# Fitting a minibinder to ADP-ribosylation factor-like protein 1

Our target is the small GTPase ADP-ribosylation factor-like protein 1: GFFSTIFSSLFGTREMRILILGLDGAGKTTILYRLQVGEVVTTIPTIGFNVETVTYKNLKFQVWDLGGQTSIRPYWRCYYSNTDAVIYVVDSCDRDRIGTSKSELVAMLEEEELKKAILVVFANKQDMEQAMTPTEMANALGLPALKDRKWQIFKTSATKGTGLDEAMEWLVEALKSRQ

We start from this 65-residue minibinder: QLRIVPDARIEYDEERGILIVTRTLNITRGGEEYEHIRDVVVPARSEEERERAIRRFRRFLRLFQ

Computed backbone of the complex, before any changes:
Amino acid sequence: GFFSTIFSSLFGTREMRILILGLDGAGKTTILYRLQVGEVVTTIPTIGFNVETVTYKNLKFQVWDLGGQTSIRPYWRCYYSNTDAVIYVVDSCDRDRIGTSKSELVAMLEEEELKKAILVVFANKQDMEQAMTPTEMANALGLPALKDRKWQIFKTSATKGTGLDEAMEWLVEALKSRQ
Amino acid sequence: QLRIVPDARIEYDEERGILIVTRTLNITRGGEEYEHIRDVVVPARSEEERERAIRRFRRFLRLFQ
């Protein structure tokens, strides 16, 4: 399928750990579905947080919602160890919360366990007329100011499945060049 | 409509004071099987908090059975 075709060059002996993060509603679950590794499953309402881990061969994807109560955020560190890349998914139409998305991104990137991780931003929901452009998104998220971080932003629509190939191919090449 | 009744494991990390409820599911997609693990991570620093959280999770798990 799509997943094995795109990621086959990363299959091997070394575990590759990729986080998929973003605010609720950004489209993370739909992206997993389009990668042919996820399925829509009812979550349990909780006072903590839910982490979905999808493992295939040596690849591990871990997914949870950013934001929420400050008291649970220290426990996210349990999932940061040995992270090779972060896919940061942002709703291109959610102008009201773009500042929150920036704040969460900045805080996450300051974590020691994530300092060397490759960052790829999915400017998701680009199929909508009111969507921010990738340039608007990059500026709003503060991406040009990042130093000592390999990063890129891509236009994506998880609903239409567009842009995912290009974004994932870039990520795979970036991960390979670090080997 | 099919309900999945996963095998749920409850683990307590005493050092961090957290309760972790883990569900393991196997999902078939595109002719391939993938292992999905779902963790629900809840702070529970006292014995009382831990017992309360466990009762809540068992109640929720019964609702999805």

Let's look at the site. The binder's third strand runs alongside a target strand, making backbone hydrogen bonds to target F49, V51, T53 and T55. Nearby, the target offers a loop stretch from Q36 to G48 and a helical patch carrying I72, Y75 and Y79.

Every structure and outcome here is a computer prediction, with nothing measured. We compare each variant with the best one so far, which I'll call the working design.

## 1. R29→S

We begin on the binder's second strand, where R29 rests against target Q36. R29→S is likely a wash for predicted binding, so we keep arginine. Serine hydrogen-bonds to the backbone of Q36, and that may make up for the packing the longer side chain supplied.

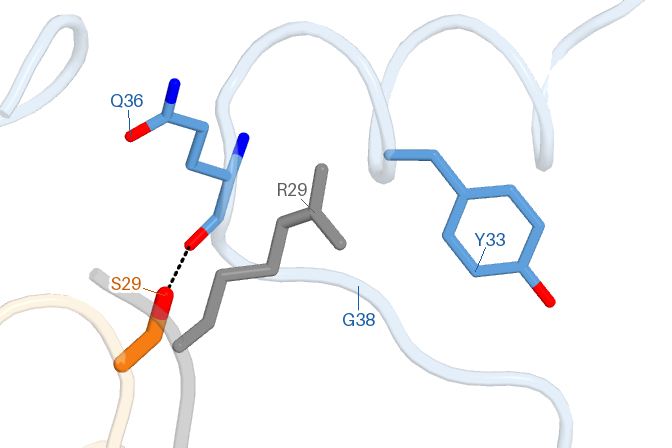
R29→S near target Y33, Q36 and G38, with the old side chain gray, the new one orange and target residues blue. These views use one predicted model apiece and draw its polar contacts as dashes; a bond that most other predictions lack is treated as absent in the text.

## 2. I18→L

On the same strand, binder I18 sits against target Y75. The I18→L variant's affinity is estimated to be close to that of the working design, and isoleucine stays. Leucine meets the same ring, which suggests that either hydrophobic shape can do this job.

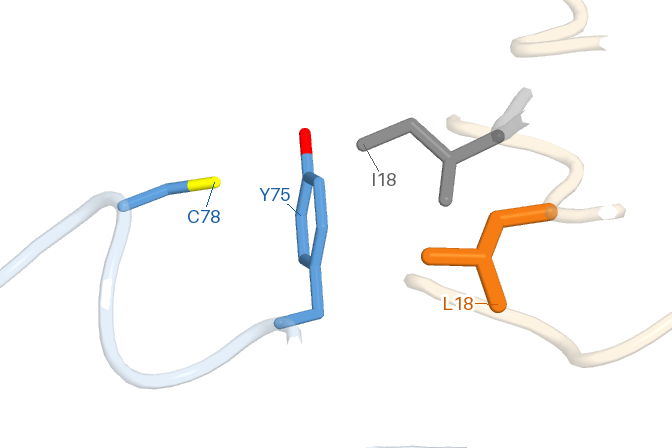
I18→L beside target Y75 and C78.

## 3. V41→Y

Binder V41, on the third strand, pairs with the backbone of target F49 and touches both F49 and Y79. If V41→Y is introduced, binding is predicted to improve greatly, and this becomes our working design.

Tyrosine keeps the backbone bond and the F49 packing, reaches target Y75, and hydrogen-bonds to target Y79. Binder D13, R16 and I20 also pick up Y75, while a few contacts elsewhere drop away. The likely explanation is that a large ring fills out this aromatic patch while its hydroxyl finds a polar partner.

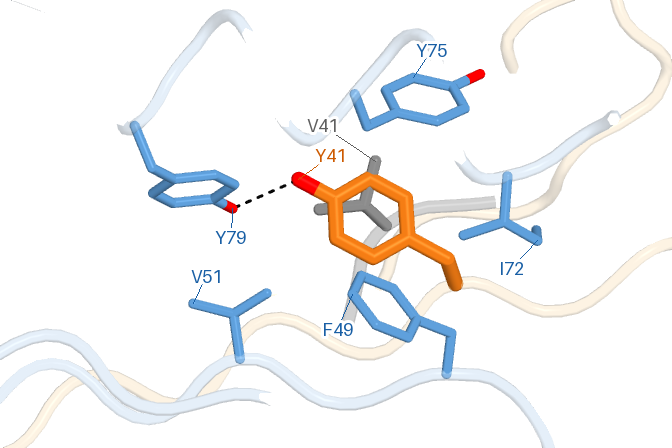
V41→Y among target F49, V51, I72, Y75 and Y79.

## 4. P43→F

Two residues along, binder P43 just grazes target Q69 and I72. Should P43→F be adopted, the target is expected to be held far more weakly, so proline stays. The variant cannot be placed reliably on the target, leaving us no new contacts to interpret. Perhaps the ring has no room, or perhaps proline's constrained backbone shapes this end of the strand.

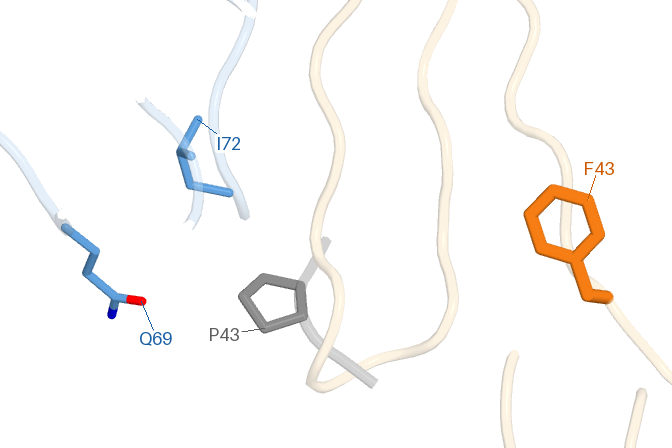
P43→F laid onto the earlier design's pose, near target Q69 and I72.

## 5. H36→F

Binder H36, also on the pairing strand, hydrogen-bonds to target E52 and leans on target V54. H36→F likely makes little difference to computed binding, and we leave it out. Phenylalanine gives up the hydrogen bond and lies against target V37, V41 and V54. Other contacts shift too, but plausibly the added hydrophobic packing balances the lost polar bonds.

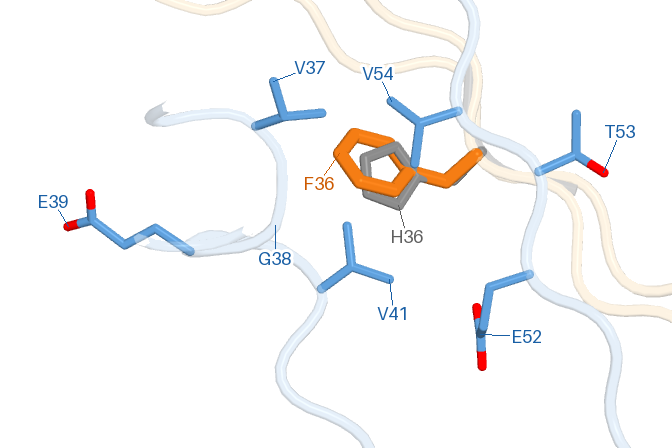
H36→F with target V37, V41, E52 and V54 among its neighbours.

## 6. V21→L

Now take binder V21, a second-strand residue with no consistent contact with the target. The V21→L variant's affinity is estimated to be higher than that of the working design, so we carry it forward.

Leucine makes no lasting contact either. Elsewhere, binder I27 gains target V40, while contacts to target G38, P45 and I47 disappear. These shifts don't explain the gain. Leucine might settle the binder's own fold, but that is a guess.

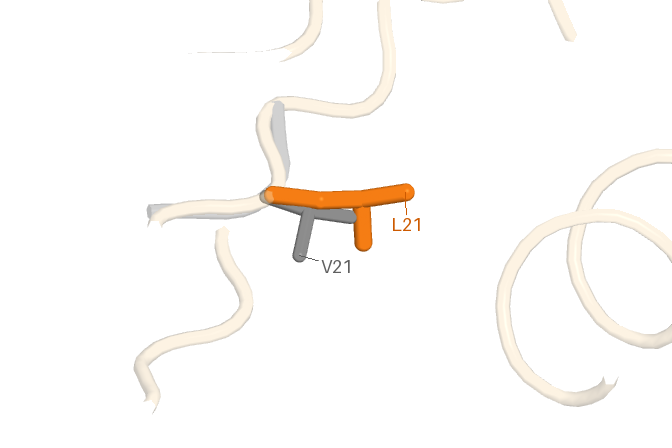
V21→L, with no target residue close enough to be drawn.

## 7. F64→H

Over on the binder's helix, F64 brushes target V40 and T42. If F64→H is introduced, binding is predicted to stay about the same, and we keep phenylalanine. Histidine finds no regular partner on the target, so the light contact it replaces was probably worth little.

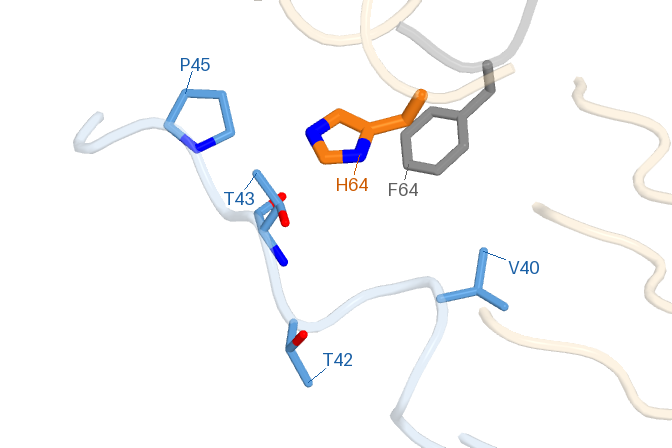
F64→H near target V40, T42, T43 and P45.

## 8. V40→S

Back on the third strand, the binder's V40 only skims target I47, F49 and N50. Should V40→S be adopted, the target is expected to be held more tightly. This change joins the working design.

Serine hydrogen-bonds to target N50. Binder R38 now rests on N50 as well, and binder F64 reaches target I44. A small hydroxyl seems to suit the neighbouring asparagine amide better than valine's methyl groups do, even though valine is generally the better strand former.

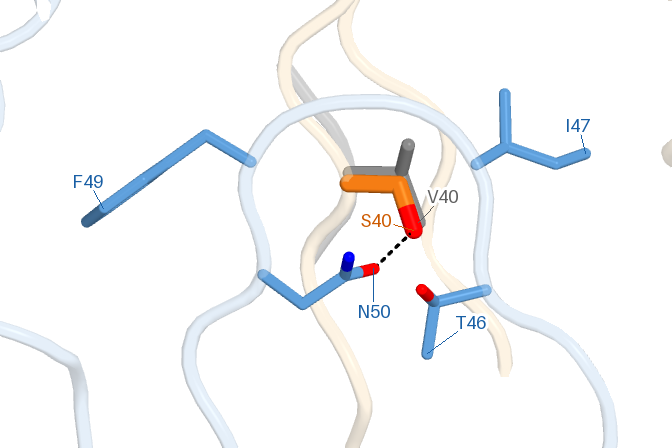
V40→S beside target T46, I47, F49 and N50.

## 9. A53→V

Binder A53 sits in the helix, at the very edge of target I47. A53→V is likely neutral for predicted binding, so alanine remains. Valine still makes only glancing contact with I47. Binder F57 does come against that residue, apparently without adding enough to matter.

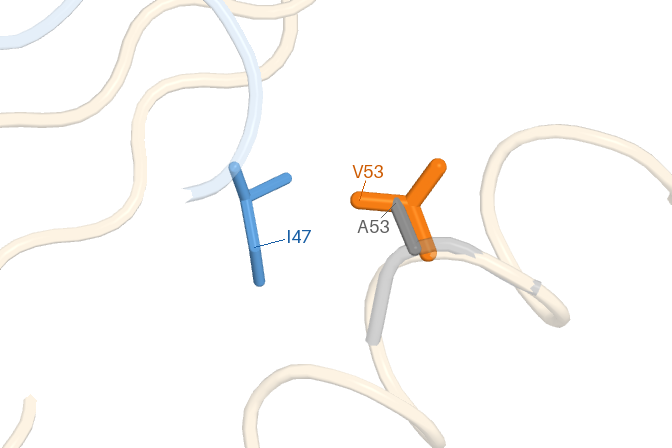
A53→V next to target I47.

## 10. E32→V

Early in the third strand, binder E32 lies against target Y56 and hydrogen-bonds to it. We estimate the E32→V variant's affinity to be near that of the working design, which stays as it is. Valine preserves the packing and loses the hydrogen bond. That bond may contribute little, perhaps because water can satisfy the same groups.

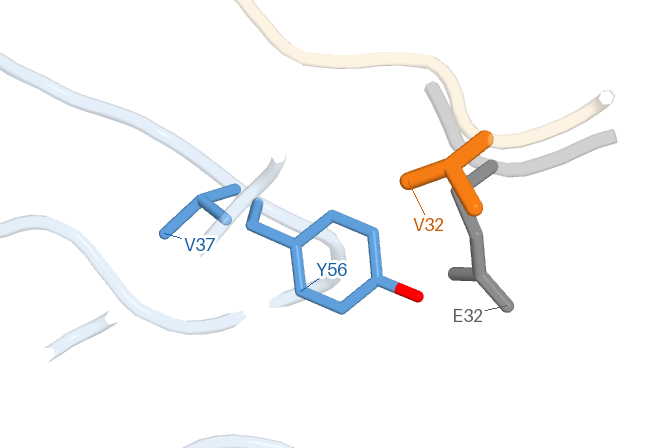
E32→V near target V37 and Y56.

## 11. R38→K

From the middle of that strand, binder R38 forms a salt bridge with target E52, hydrogen-bonds to the backbone of target I44, and lies along N50 and E52. If R38→K is introduced, binding is predicted to weaken, so we keep arginine.

Lysine retains the bond to I44 and touches I44, N50 and E52, but the salt bridge is gone. So is another, between binder R29 and target E39. Positive charge alone seems insufficient: arginine's longer reach and broad guanidinium group probably let it engage loop and strand together.

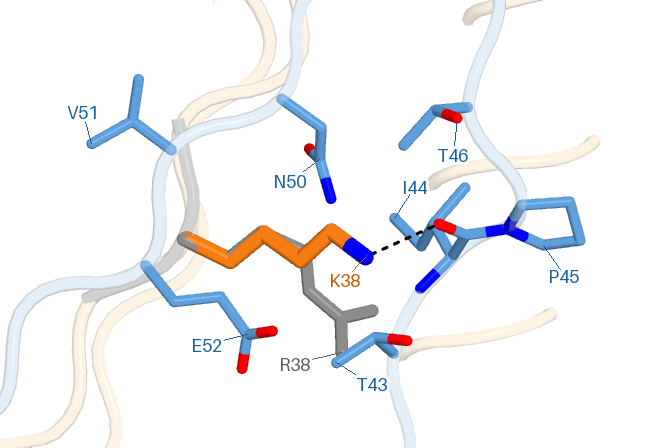
R38→K with target residues including I44, N50 and E52.

## 12. Y41→I

We return to binder Y41, which pairs with the target's F49 backbone, nestles against F49, I72 and Y75, and hydrogen-bonds to Y79. Should Y41→I be adopted, the modelled hold on the target is weaker, and tyrosine stays.

Isoleucine keeps the backbone bond and the packing with F49 and Y75, but loses I72 and the bond to Y79. Binder I20 also slips off Y75. Like valine, isoleucine appears to lack the reach and the hydroxyl for this patch, though we cannot say which matters more.

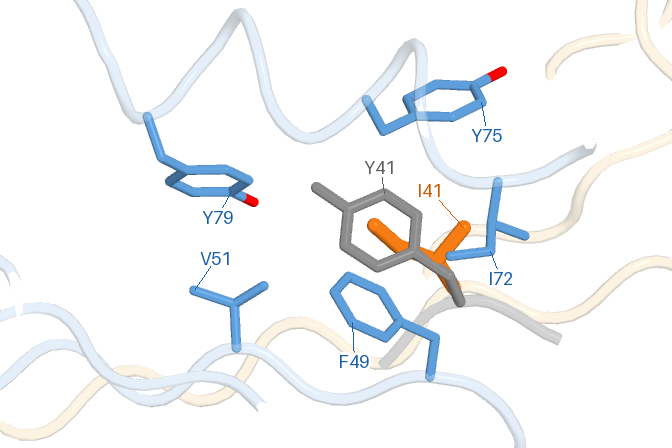
Y41→I among target F49, V51, I72, Y75 and Y79.

## 13. H36→F

Here is H36→F again, now in a binder carrying L21 and S40. In this setting, H36 touches target V40 and V54 and still hydrogen-bonds to target E52. The change is predicted to be a wash, so histidine stays. Phenylalanine contacts target V37, G38, V41 and V54, again suggesting an even trade of hydrogen bonding for packing.

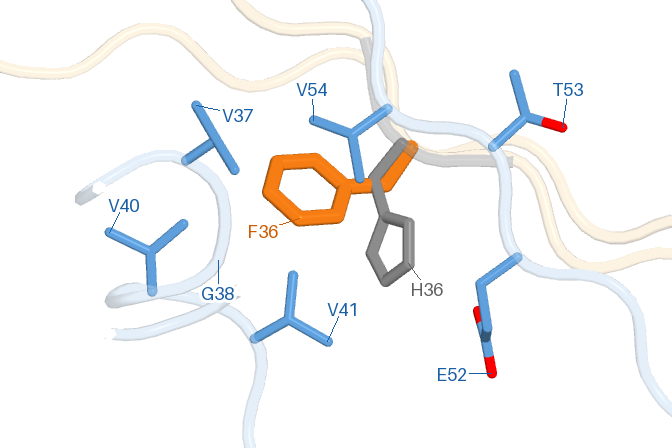
H36→F with target residues including V37, G38, V41, E52 and V54.

## 14. R38→F

Binder R38, as we saw, links the target's I44 backbone with N50 and E52. The R38→F variant's affinity is estimated to be lower than that of the working design, and we set it aside.

Phenylalanine merely rests against E52, with neither salt bridge nor hydrogen bond, and contacts to target I47 and Y75 are lost elsewhere. Both replacements at this position lose the bridge to E52, which supports the idea that arginine's polar contacts matter.

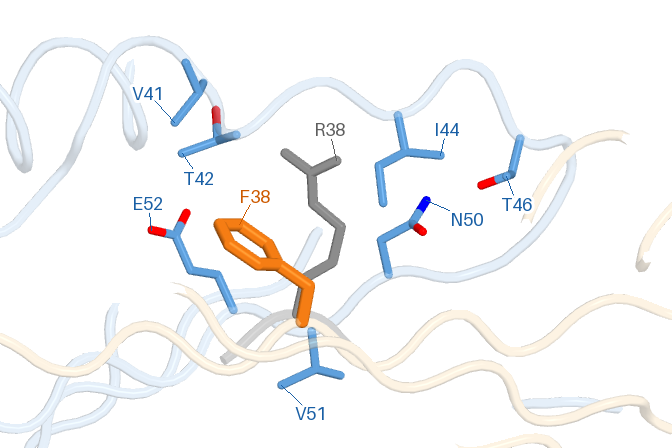
R38→F with target residues including I44, T46, N50 and E52.

## 15. D13→L

On the binder's first strand, D13 touches target Y75 and hydrogen-bonds to it. If D13→L is introduced, we expect binding to weaken, so aspartate stays. Leucine hardly reaches Y75, and binder I20 loses its contact with that ring. The carboxylate may hold the tyrosine where other binder residues can pack around it, which leucine has no polar group to do.

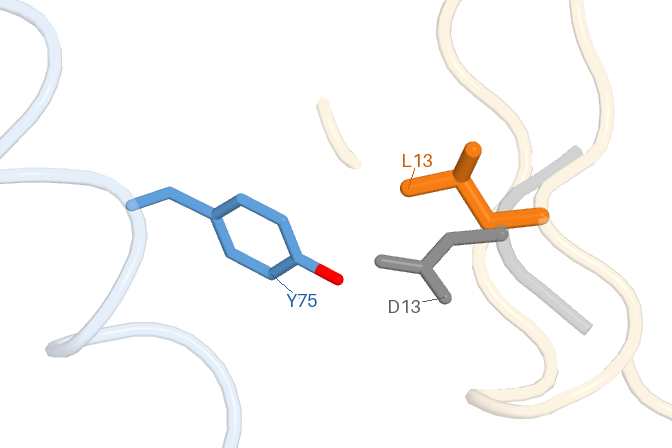
D13→L beside target Y75.

## 16. I37→F

Binder I37, on the third strand, makes a backbone hydrogen bond with target T53. Should I37→F be adopted, the target is predicted to be held far more weakly, and we keep isoleucine.

Phenylalanine preserves that bond and even adds packing against T53, while binder Y34 gains target F3. The contacts don't account for the drop. One possibility is that β-branched isoleucine supports the strand in a way the bulky ring cannot.

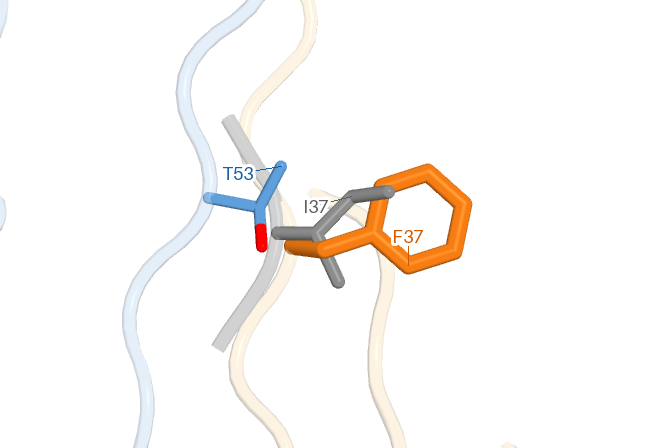
I37→F next to target T53.

## What this target wants

The best design overall carries V21→L + V40→S + V41→Y and is predicted to bind far better than the start, with a confidently modelled interface: QLRIVPDARIEYDEERGILILTRTLNITRGGEEYEHIRDSYVPARSEEERERAIRRFRRFLRLFQ

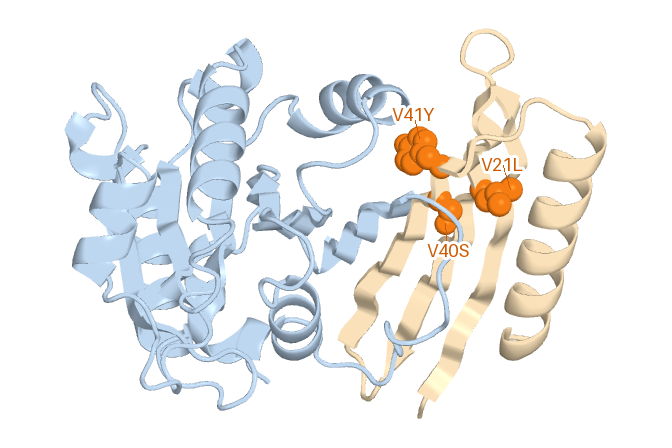
The whole final complex, with the target pale blue, the binder pale orange and the side chains that differ from the start as orange spheres.

The predictions favor a binder strand whose positions 35, 37, 39 and 41 pair with the backbone of target T55, T53, V51 and F49. On that strand, they favor tyrosine at 41 to fill the aromatic patch and bond to target Y79, a small hydroxyl at 40 for target N50, and arginine at 38 to span target E52 and the I44 backbone. Around target Y75, they favor a hydrogen-bonding aspartate at binder position 13, with hydrophobic neighbours at 18 and 20. Leucine is preferred to valine at binder position 21, for reasons the interface doesn't reveal.

Binder positions 18, 29, 32, 36, 53 and 64 tolerate the replacements tried, with no clear predicted gain. What the predictions advise against is a smaller aliphatic residue at 41, losing the polar partnerships at 13 or 38, and above all phenylalanine in place of binder I37 or P43.